A phenylalanine on a short helix, with a methionine one turn away, marks the binding site on the target, a DUF4410 domain-containing protein from Pseudomonadota. An 89-residue minibinder meets this site with a four-stranded sheet.

Target: MRIRYLLAGAAVFAFAAPAWAQSTPVSFSAEFQTSLEEDLGVREGEVLRTAVTEAIAHELGQRGISSQGLSIDVTIVDAEPNRPTMQQLFDEPSLDSSSISIGGAELRAVLHNASGQTSEVTHRRYNHSLADLNGPASTWTEARRAIRQFAVKVADAYVATPR

Starting binder: SYNLSPFNEKSTRAIMKKTGLKIKEVMVKLAGGIVVIVIELKLKDVSEKKKKEIIEEFEKLGKEIHPKVKVLVKFFPDGDNIFVRVVVR

The two are predicted to dock like this:
Amino acid sequence: MRIRYLLAGAAVFAFAAPAWAQSTPVSFSAEFQTSLEEDLGVREGEVLRTAVTEAIAHELGQRGISSQGLSIDVTIVDAEPNRPTMQQLFDEPSLDSSSISIGGAELRAVLHNASGQTSEVTHRRYNHSLADLNGPASTWTEARRAIRQFAVKVADAYVATPR
Amino acid sequence: SYNLSPFNEKSTRAIMKKTGLKIKEVMVKLAGGIVVIVIELKLKDVSEKKKKEIIEEFEKLGKEIHPKVKVLVKFFPDGDNIFVRVVVR
């Protein structure tokens, strides 16, 4: 004879089912993930993820769009710094303030509406040459510019997408 | 050749506290007879006077080990932050 019981606790509630409080998940391509782990430093991934989520939230907010029921899956396909990251400075003590490079990013988003329809946004922006750098650059100057442009495209695509 | 172990996270934090600067992040390694330290600070907190104080404190620590210990301090502004890199050999 076996005694059976229910896991009542799970009831949990439900409250356990969080609303999509953060509806913009950001992932990295396999190649870029390797670059973060082996070269740029994993902290830079969080820096860029935050930049993406904040830029998208800003552009949606400018258009009066709440994040409720919105799903935007972002991939950072690639990002290149204009100046050495903290990890690169740590790993390569010969680097100095004259160490600058062509930077930028490539990003992709898939927007999902409530009916399950999808649309895709891509954006790619890099410096054409070092002459394009006006004044002192920071680590992610051009990548942040690419991210801001991408966020505009994402928000515009969302407004245009049928529910 | 020299024992560079006095250059460590604890002493780095003590130096920065003496200068009144708050560390956002710090990395330290000793490998192959070389110490590398990288410190992240807020750019607005790091005046030219503070840069001089940072250099002097790390150079003083090197001299306490031996006068031939070489300490190189460089500053790398980065947006609202600044990295300080100390290389000791």

The binder's Met27, Lys29, Val36 and Val38 gather around that phenylalanine, Phe90, while its Glu25 and Glu40 form salt bridges with the target's Arg43. All structures and binding changes here are computed, not measured. Each candidate is made from the template, the best design at that point. Mutations are always in the binder.

## Candidate 1

E25Q, V36M, K74M and R85W are made together. Glu25 pairs with target Arg43, Val36 touches target Phe90, Arg85 hydrogen-bonds to the target backbone at Pro93 and Leu95, and Lys74 has no steady partner. The candidate scores far below the template and cannot be placed reliably on the target. Lost polar contacts and added bulk may both contribute.

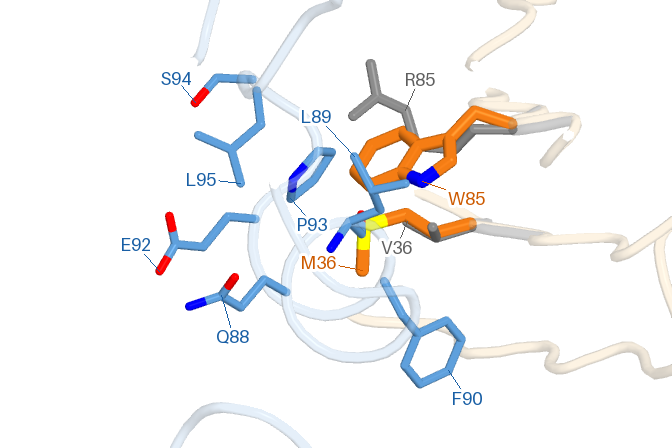
R85W and V36M laid onto the template's pose, with old side chains gray, new ones orange and target residues, including Phe90, Pro93 and Leu95, blue. Throughout, dashed lines are the polar contacts of just the one model drawn; the discussion ignores those that don't recur across predictions.

## Candidate 2

M27L, V36I and F83Y alter residues that between them cover the target's Met86, Leu89 and Phe90, while R85N shortens the side chain bonded to the following loop. Binding is predicted to be much weaker, and no dependable pose emerges. Even conservative swaps may spoil the hydrophobic fit, or asparagine may fall short of the target backbone.

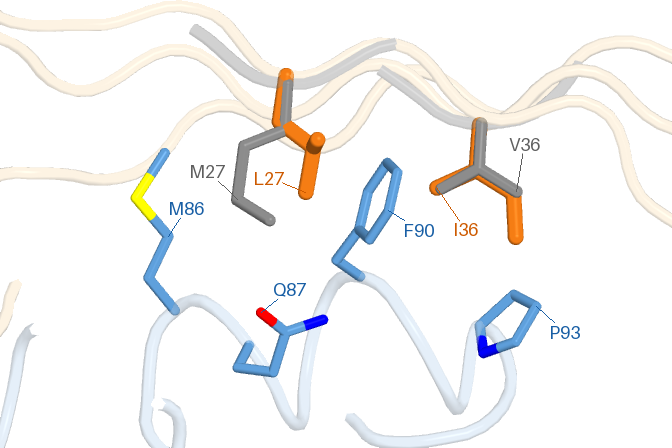
M27L and V36I overlaid on the template's pose beside target Met86, Gln87 and Phe90.

## Candidate 3

This candidate combines E25W, V28F, V38I and F76D. On the target, Glu25 engages Arg43, Val28 grazes Phe90, Val38 meets Met86 and Phe90, and Phe76 lies against Leu89, Asp96 and Ser97. The calculation strongly disfavors the set and leaves its contacts uncertain. One plausible cost is trading an aromatic ring for a carboxylate near the target's negative Asp96.

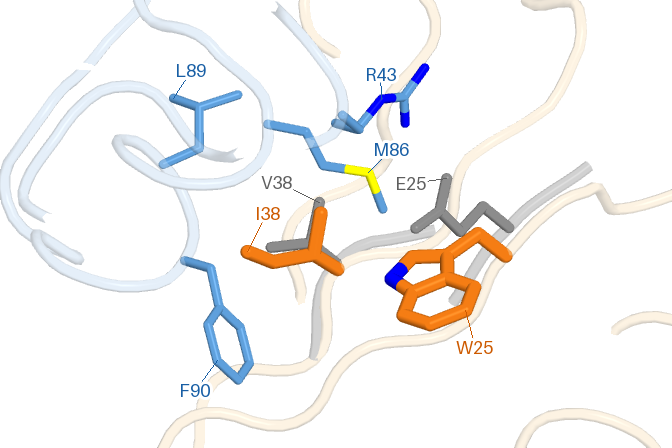
E25W and V38I in the template's pose, with target Arg43, Met86, Leu89 and Phe90.

## Candidate 4

E40K reverses a charge paired with target Arg43, K74R changes a residue without steady contacts, and D78T replaces an aspartate hydrogen-bonded to both backbone and side chain of target Thr139. Together they are expected to reduce affinity sharply. No clear binding mode remains, perhaps because lysine repels the arginine and threonine cannot reproduce the carboxylate's bonds.

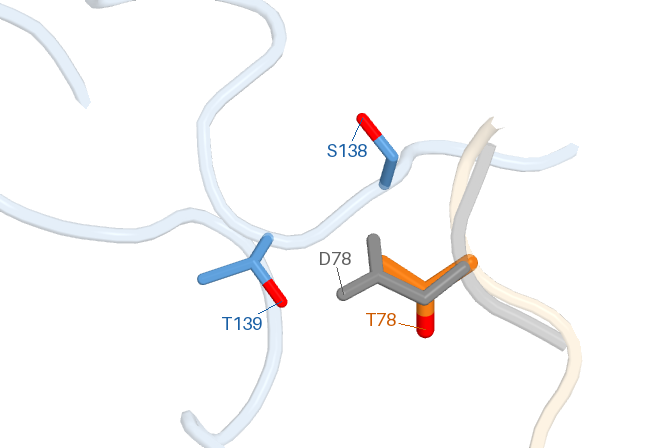
D78T superimposed on the template's pose near target Ser138 and Thr139.

## Candidate 5

The mutations are E25D, V28F, F76L and F83K. Glu25 and Val28 lie by the target's Arg43 and Phe90 respectively, and both binder phenylalanines touch its Leu89. The complex is predicted to be greatly destabilized, with no settled geometry. Removing both rings while shortening the acid could loosen several parts of the interface at once.

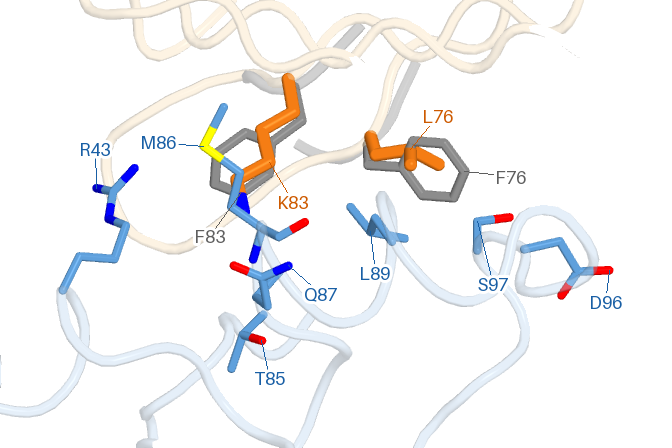
F76L and F83K laid onto the template's pose, with target Met86, Leu89, Asp96 and Ser97.

## Candidate 6

E25N neutralizes a partner of target Arg43, V38A trims a contact with target Met86 and Phe90, and I39R charges a position that only brushes that methionine. The result scores far below the template and lacks a trustworthy pose. A missing salt bridge and a gap beside the target helix are likely costs, though arginine might also disturb the binder's fold.

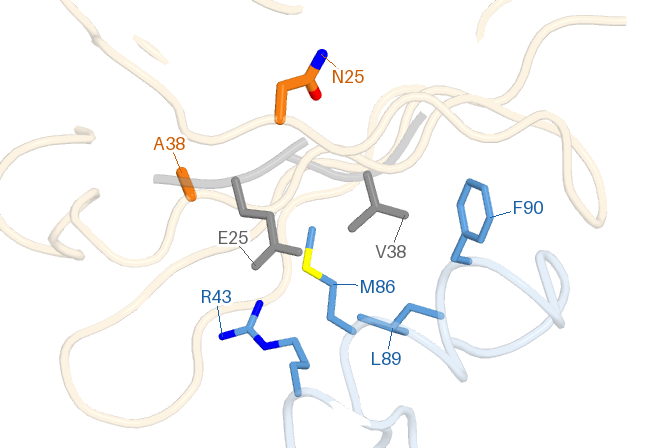
V38A and E25N in the template's pose, facing target Arg43, Met86 and Phe90.

## Candidate 7

K52E changes a helix residue with no steady target contact, and R85Q replaces the arginine bonded to the backbone of target Pro93 and Leu95. The pair is predicted to bind more tightly and becomes the template.

Gln85 still touches Pro93 but now hydrogen-bonds to the backbone of target Leu89. Elsewhere, the binder's Lys29 gains a salt bridge to Asp91, its Val38 reaches Leu89, and its Lys74 bonds to the Leu95 backbone. The shorter, neutral amide may let the sheet settle closer, although its effect is not separated from that of K52E.

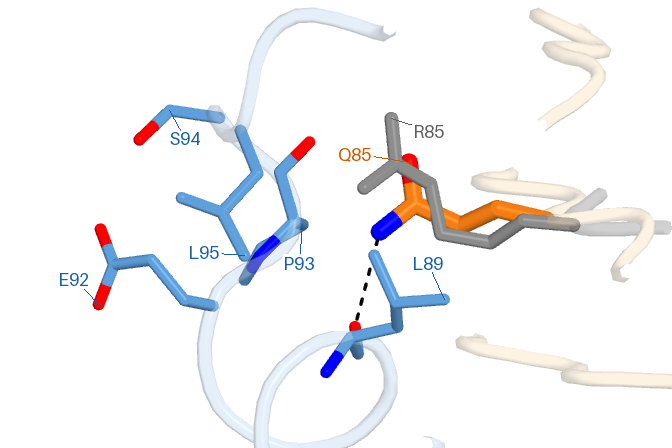
R85Q with target Leu89 and the loop from Glu92 to Leu95.

## Candidate 8

E40M replaces a glutamate paired with target Arg43, while T19I and H66N alter residues without steady target contacts. The calculation disfavors this candidate. Met40 only skims the target's Arg43 and Met86, and binder Val87 loses its contact with Pro93. In this setting the salt bridge seems to be surrendered for little new packing.

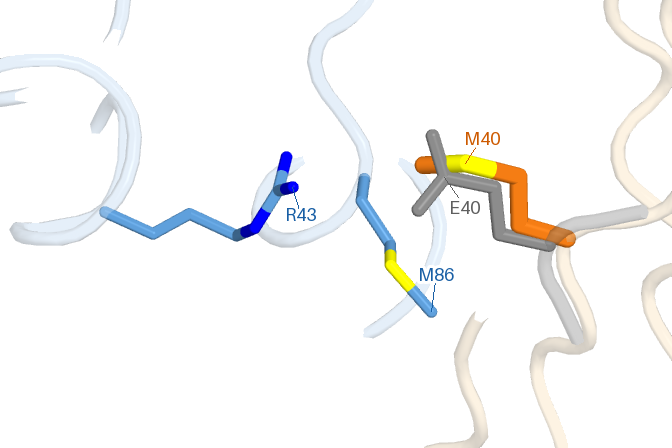
E40M beside target Arg43 and Met86.

## Candidate 9

E40M again removes that salt bridge, now with M16I, outside the interface, and F83L, which replaces a ring resting on target Met86 and Leu89. Affinity is expected to fall steeply, and the binder's placement becomes uncertain. Leucine may cover the helix less well while offering no polar bond in compensation.

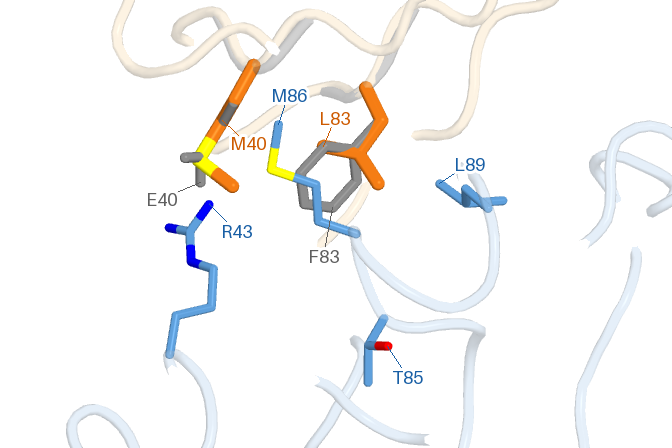
F83L and E40M overlaid on the template's pose, with target Arg43, Met86 and Leu89.

## Candidate 10

I39V, F83P and Q85M change, respectively, a marginal contact with target Met86, the ring against Met86 and Leu89, and the amide bonded to Leu89. This candidate is predicted to bind far more weakly, with no reliable pose. Proline probably disrupts the fourth strand, and methionine cannot donate glutamine's hydrogen bond.

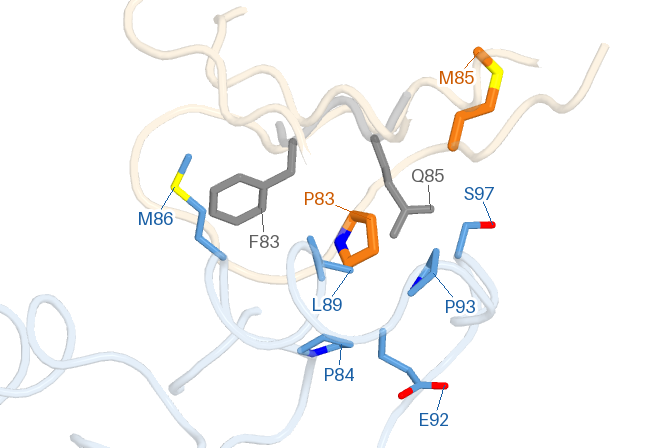
F83P and Q85M in the template's pose near target Met86, Leu89 and Pro93.

## Candidate 11

I39V and F75T affect residues at the fringe of target Met86 and Ser97, while K74F and Q85H replace hydrogen-bond donors to the target backbone at Pro93, Leu95 and Leu89. The combination is heavily disfavored by the calculation. Its contacts cannot be assigned, but phenylalanine has no side-chain donor, so the hold on the loop plausibly suffers.

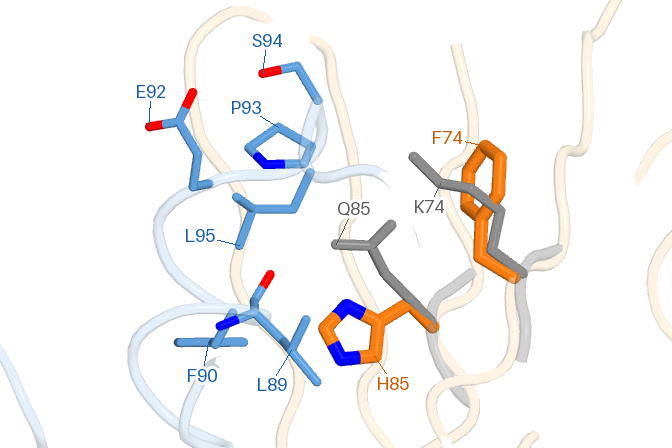
Q85H and K74F laid onto the template's pose, with target Leu89, Pro93 and Leu95.

## Candidate 12

E40M and F83K replace a partner of target Arg43 and the ring on target Met86 and Leu89, with L61K added outside the interface. These mutations are expected to enhance affinity, and all three pass into the template.

Met40 now rests against Met86. Lys83 keeps the ring's contacts and adds hydrogen bonds to target Thr139 and the Pro84 backbone. Lysine appears to suit a spot that is hydrophobic along its side and polar at its end. Both E40M and F83K also occur in earlier, disfavored candidates, so their value probably depends on the accompanying mutations.

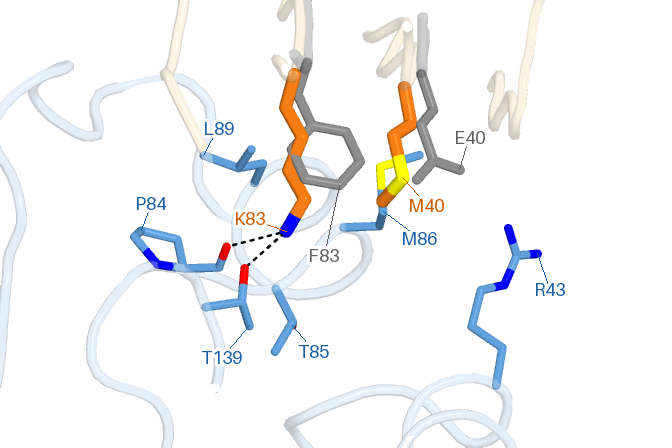
F83K and E40M among target Arg43, Pro84, Met86, Leu89 and Thr139.

## Candidate 13

E53Q in the second helix accompanies V86I, V87I and V88I in the fourth strand. Of the original residues, only Val87 steadily touches the target, at Pro93. The candidate scores above the template and replaces it. Ile87 keeps the same partner and the others gain none, so the contacts do not explain the improvement.

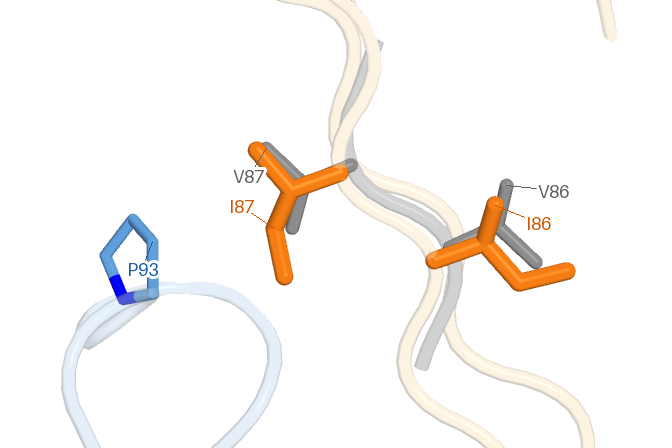
V87I and V86I with target Pro93.

## Candidate 14

E25L, F76L and Q85Y are combined. Glu25 pairs with target Arg43, Phe76 spans target Leu89 and Leu95 through Ser97, and Gln85 bonds to the target backbone at Leu89 and Glu92. The mutations are predicted to destabilize the complex severely.

Leu25 retains packing but loses the salt bridge, and Leu76 reaches only Ser97. Tyr85 touches Leu89 and bonds to the Glu92 and Pro93 backbone, but binder Lys74 loses its backbone bonds and Lys83 slips off Leu89. Tyrosine's contacts apparently cannot repay these losses.

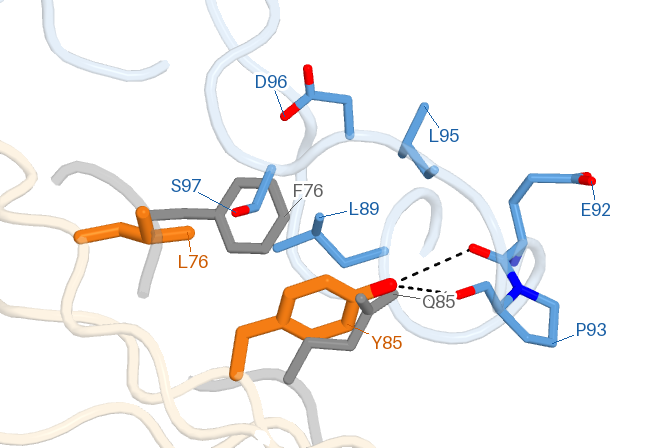
Q85Y and F76L with target Leu89, Glu92, Pro93 and Leu95 through Ser97.

## Candidate 15

E25Y removes the acid paired with target Arg43, while V28M, I39M and F75H alter glancing contacts with target Phe90, Met86 and Ser97. Much weaker binding is predicted, without a well-defined pose. With Glu40 already gone, losing the remaining salt bridge to Arg43 may be costly.

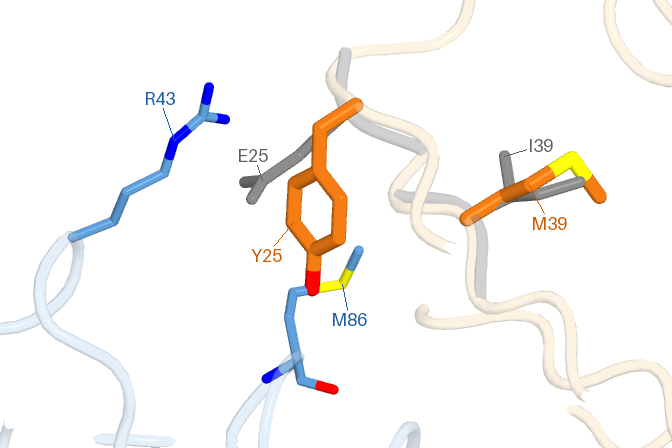
E25Y and I39M superimposed on the template's pose beside target Arg43 and Met86.

## Candidate 16

M27Q and V28S make two neighbors polar. Met27 lies across the target's Met86, Gln87 and Phe90, whereas Val28 hardly reaches Phe90. The pair scores far below the template and finds no convincing placement. Glutamine is probably a poor cover for this hydrophobic patch, and serine may weaken the strand.

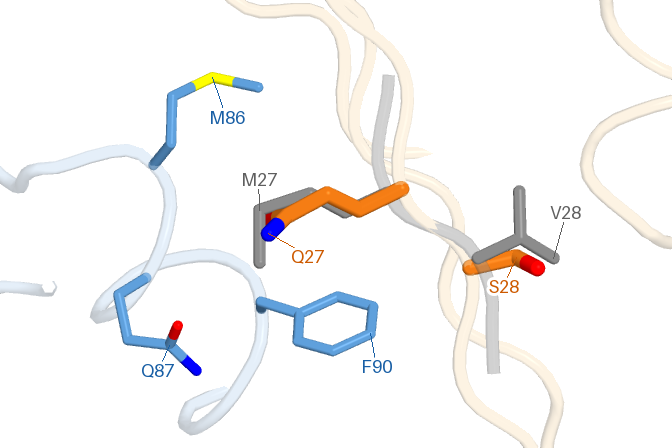
M27Q and V28S in the template's pose, with target Met86, Gln87 and Phe90.

## Candidate 17

I55R lies outside the interface, K83L removes the amine bonded to target Pro84 and Thr139, and Q85R restores arginine in place of the amide bonded to target Leu89 and Glu92. A large reduction in affinity is expected. The pose is unresolved, but the outcome fits the idea that Lys83 and Gln85 supply well-placed hydrogen bonds.

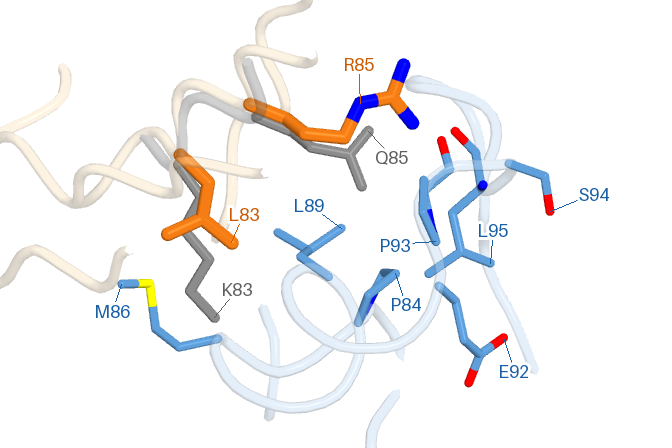
Q85R and K83L overlaid on the template's pose near target Pro84, Met86, Leu89 and Glu92.

## Candidate 18

K29F, K74L and K83L replace three lysines, and V36Y enlarges a contact with target Phe90. On the target, Lys29 engages Phe90 and Asp91, Lys74 bonds to Pro93 and Leu95, and Lys83 bonds to Pro84 and Thr139. The calculation disfavors this candidate by a wide margin and yields no secure pose. Losing the lysines' polar bonds is a likely cause, and tyrosine may crowd Phe90.

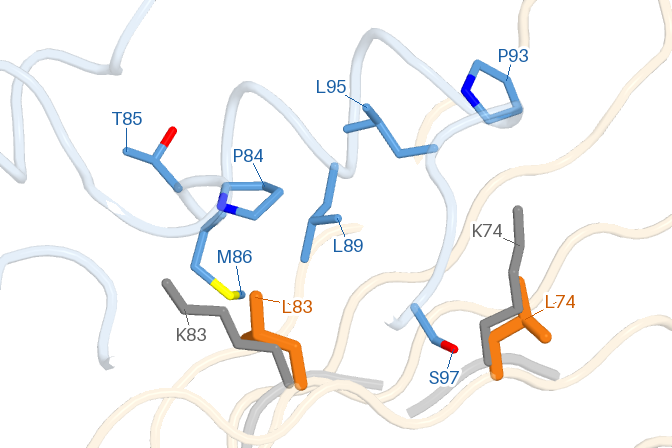
K83L and K74L laid onto the template's pose, with target Pro84, Leu89, Pro93 and Leu95.

## The resulting design

Candidate 13 is the best overall and scores far above the starting binder. It carries E40M, K52E, E53Q, L61K, F83K, R85Q, V86I, V87I and V88I.

Final binder: SYNLSPFNEKSTRAIMKKTGLKIKEVMVKLAGGIVVIVIMLKLKDVSEKKKEQIIEEFEKKGKEIHPKVKVLVKFFPDGDNIKVQIIIR

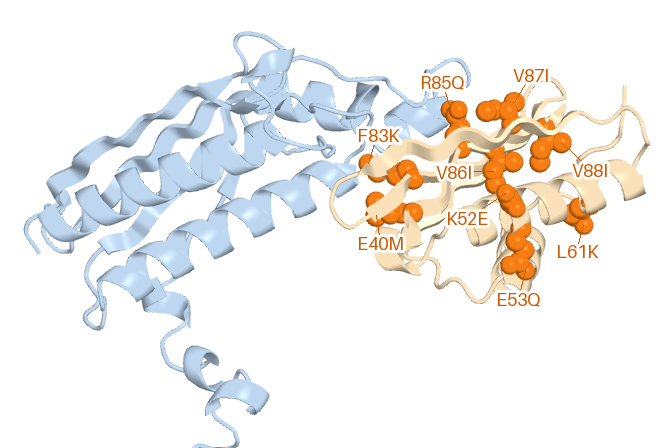
The final complex, with the target pale blue, the binder pale orange and side chains that differ from the start as orange spheres.

## What the target wants

The predictions favor a close-fitting aliphatic surface over the target's Met86, Leu89 and Phe90, supplied by the binder's Met27, Val36, Val38 and Met40. Beside it, they favor an aromatic ring at binder position 76 to span Leu89 and the following loop, with a branched aliphatic residue at 87 against Pro93.

Around this center, the favored binder is polar. Its Glu25 and Lys29 pair with the target's Arg43 and Asp91, its Asp78 and Lys83 bond to Thr139, and its Lys74, Lys83 and Gln85 donate hydrogen bonds to the target backbone. Methionine at 40 is favored only in the designs that also carry Lys83 and Lys61.

Because mutations always come in groups, single-position preferences remain inferences. The calculations disfavor combinations that replace Glu25 or Phe76, make position 27 polar, resize the valines at 36 and 38, or exchange the interface lysines and Gln85 for hydrophobic side chains.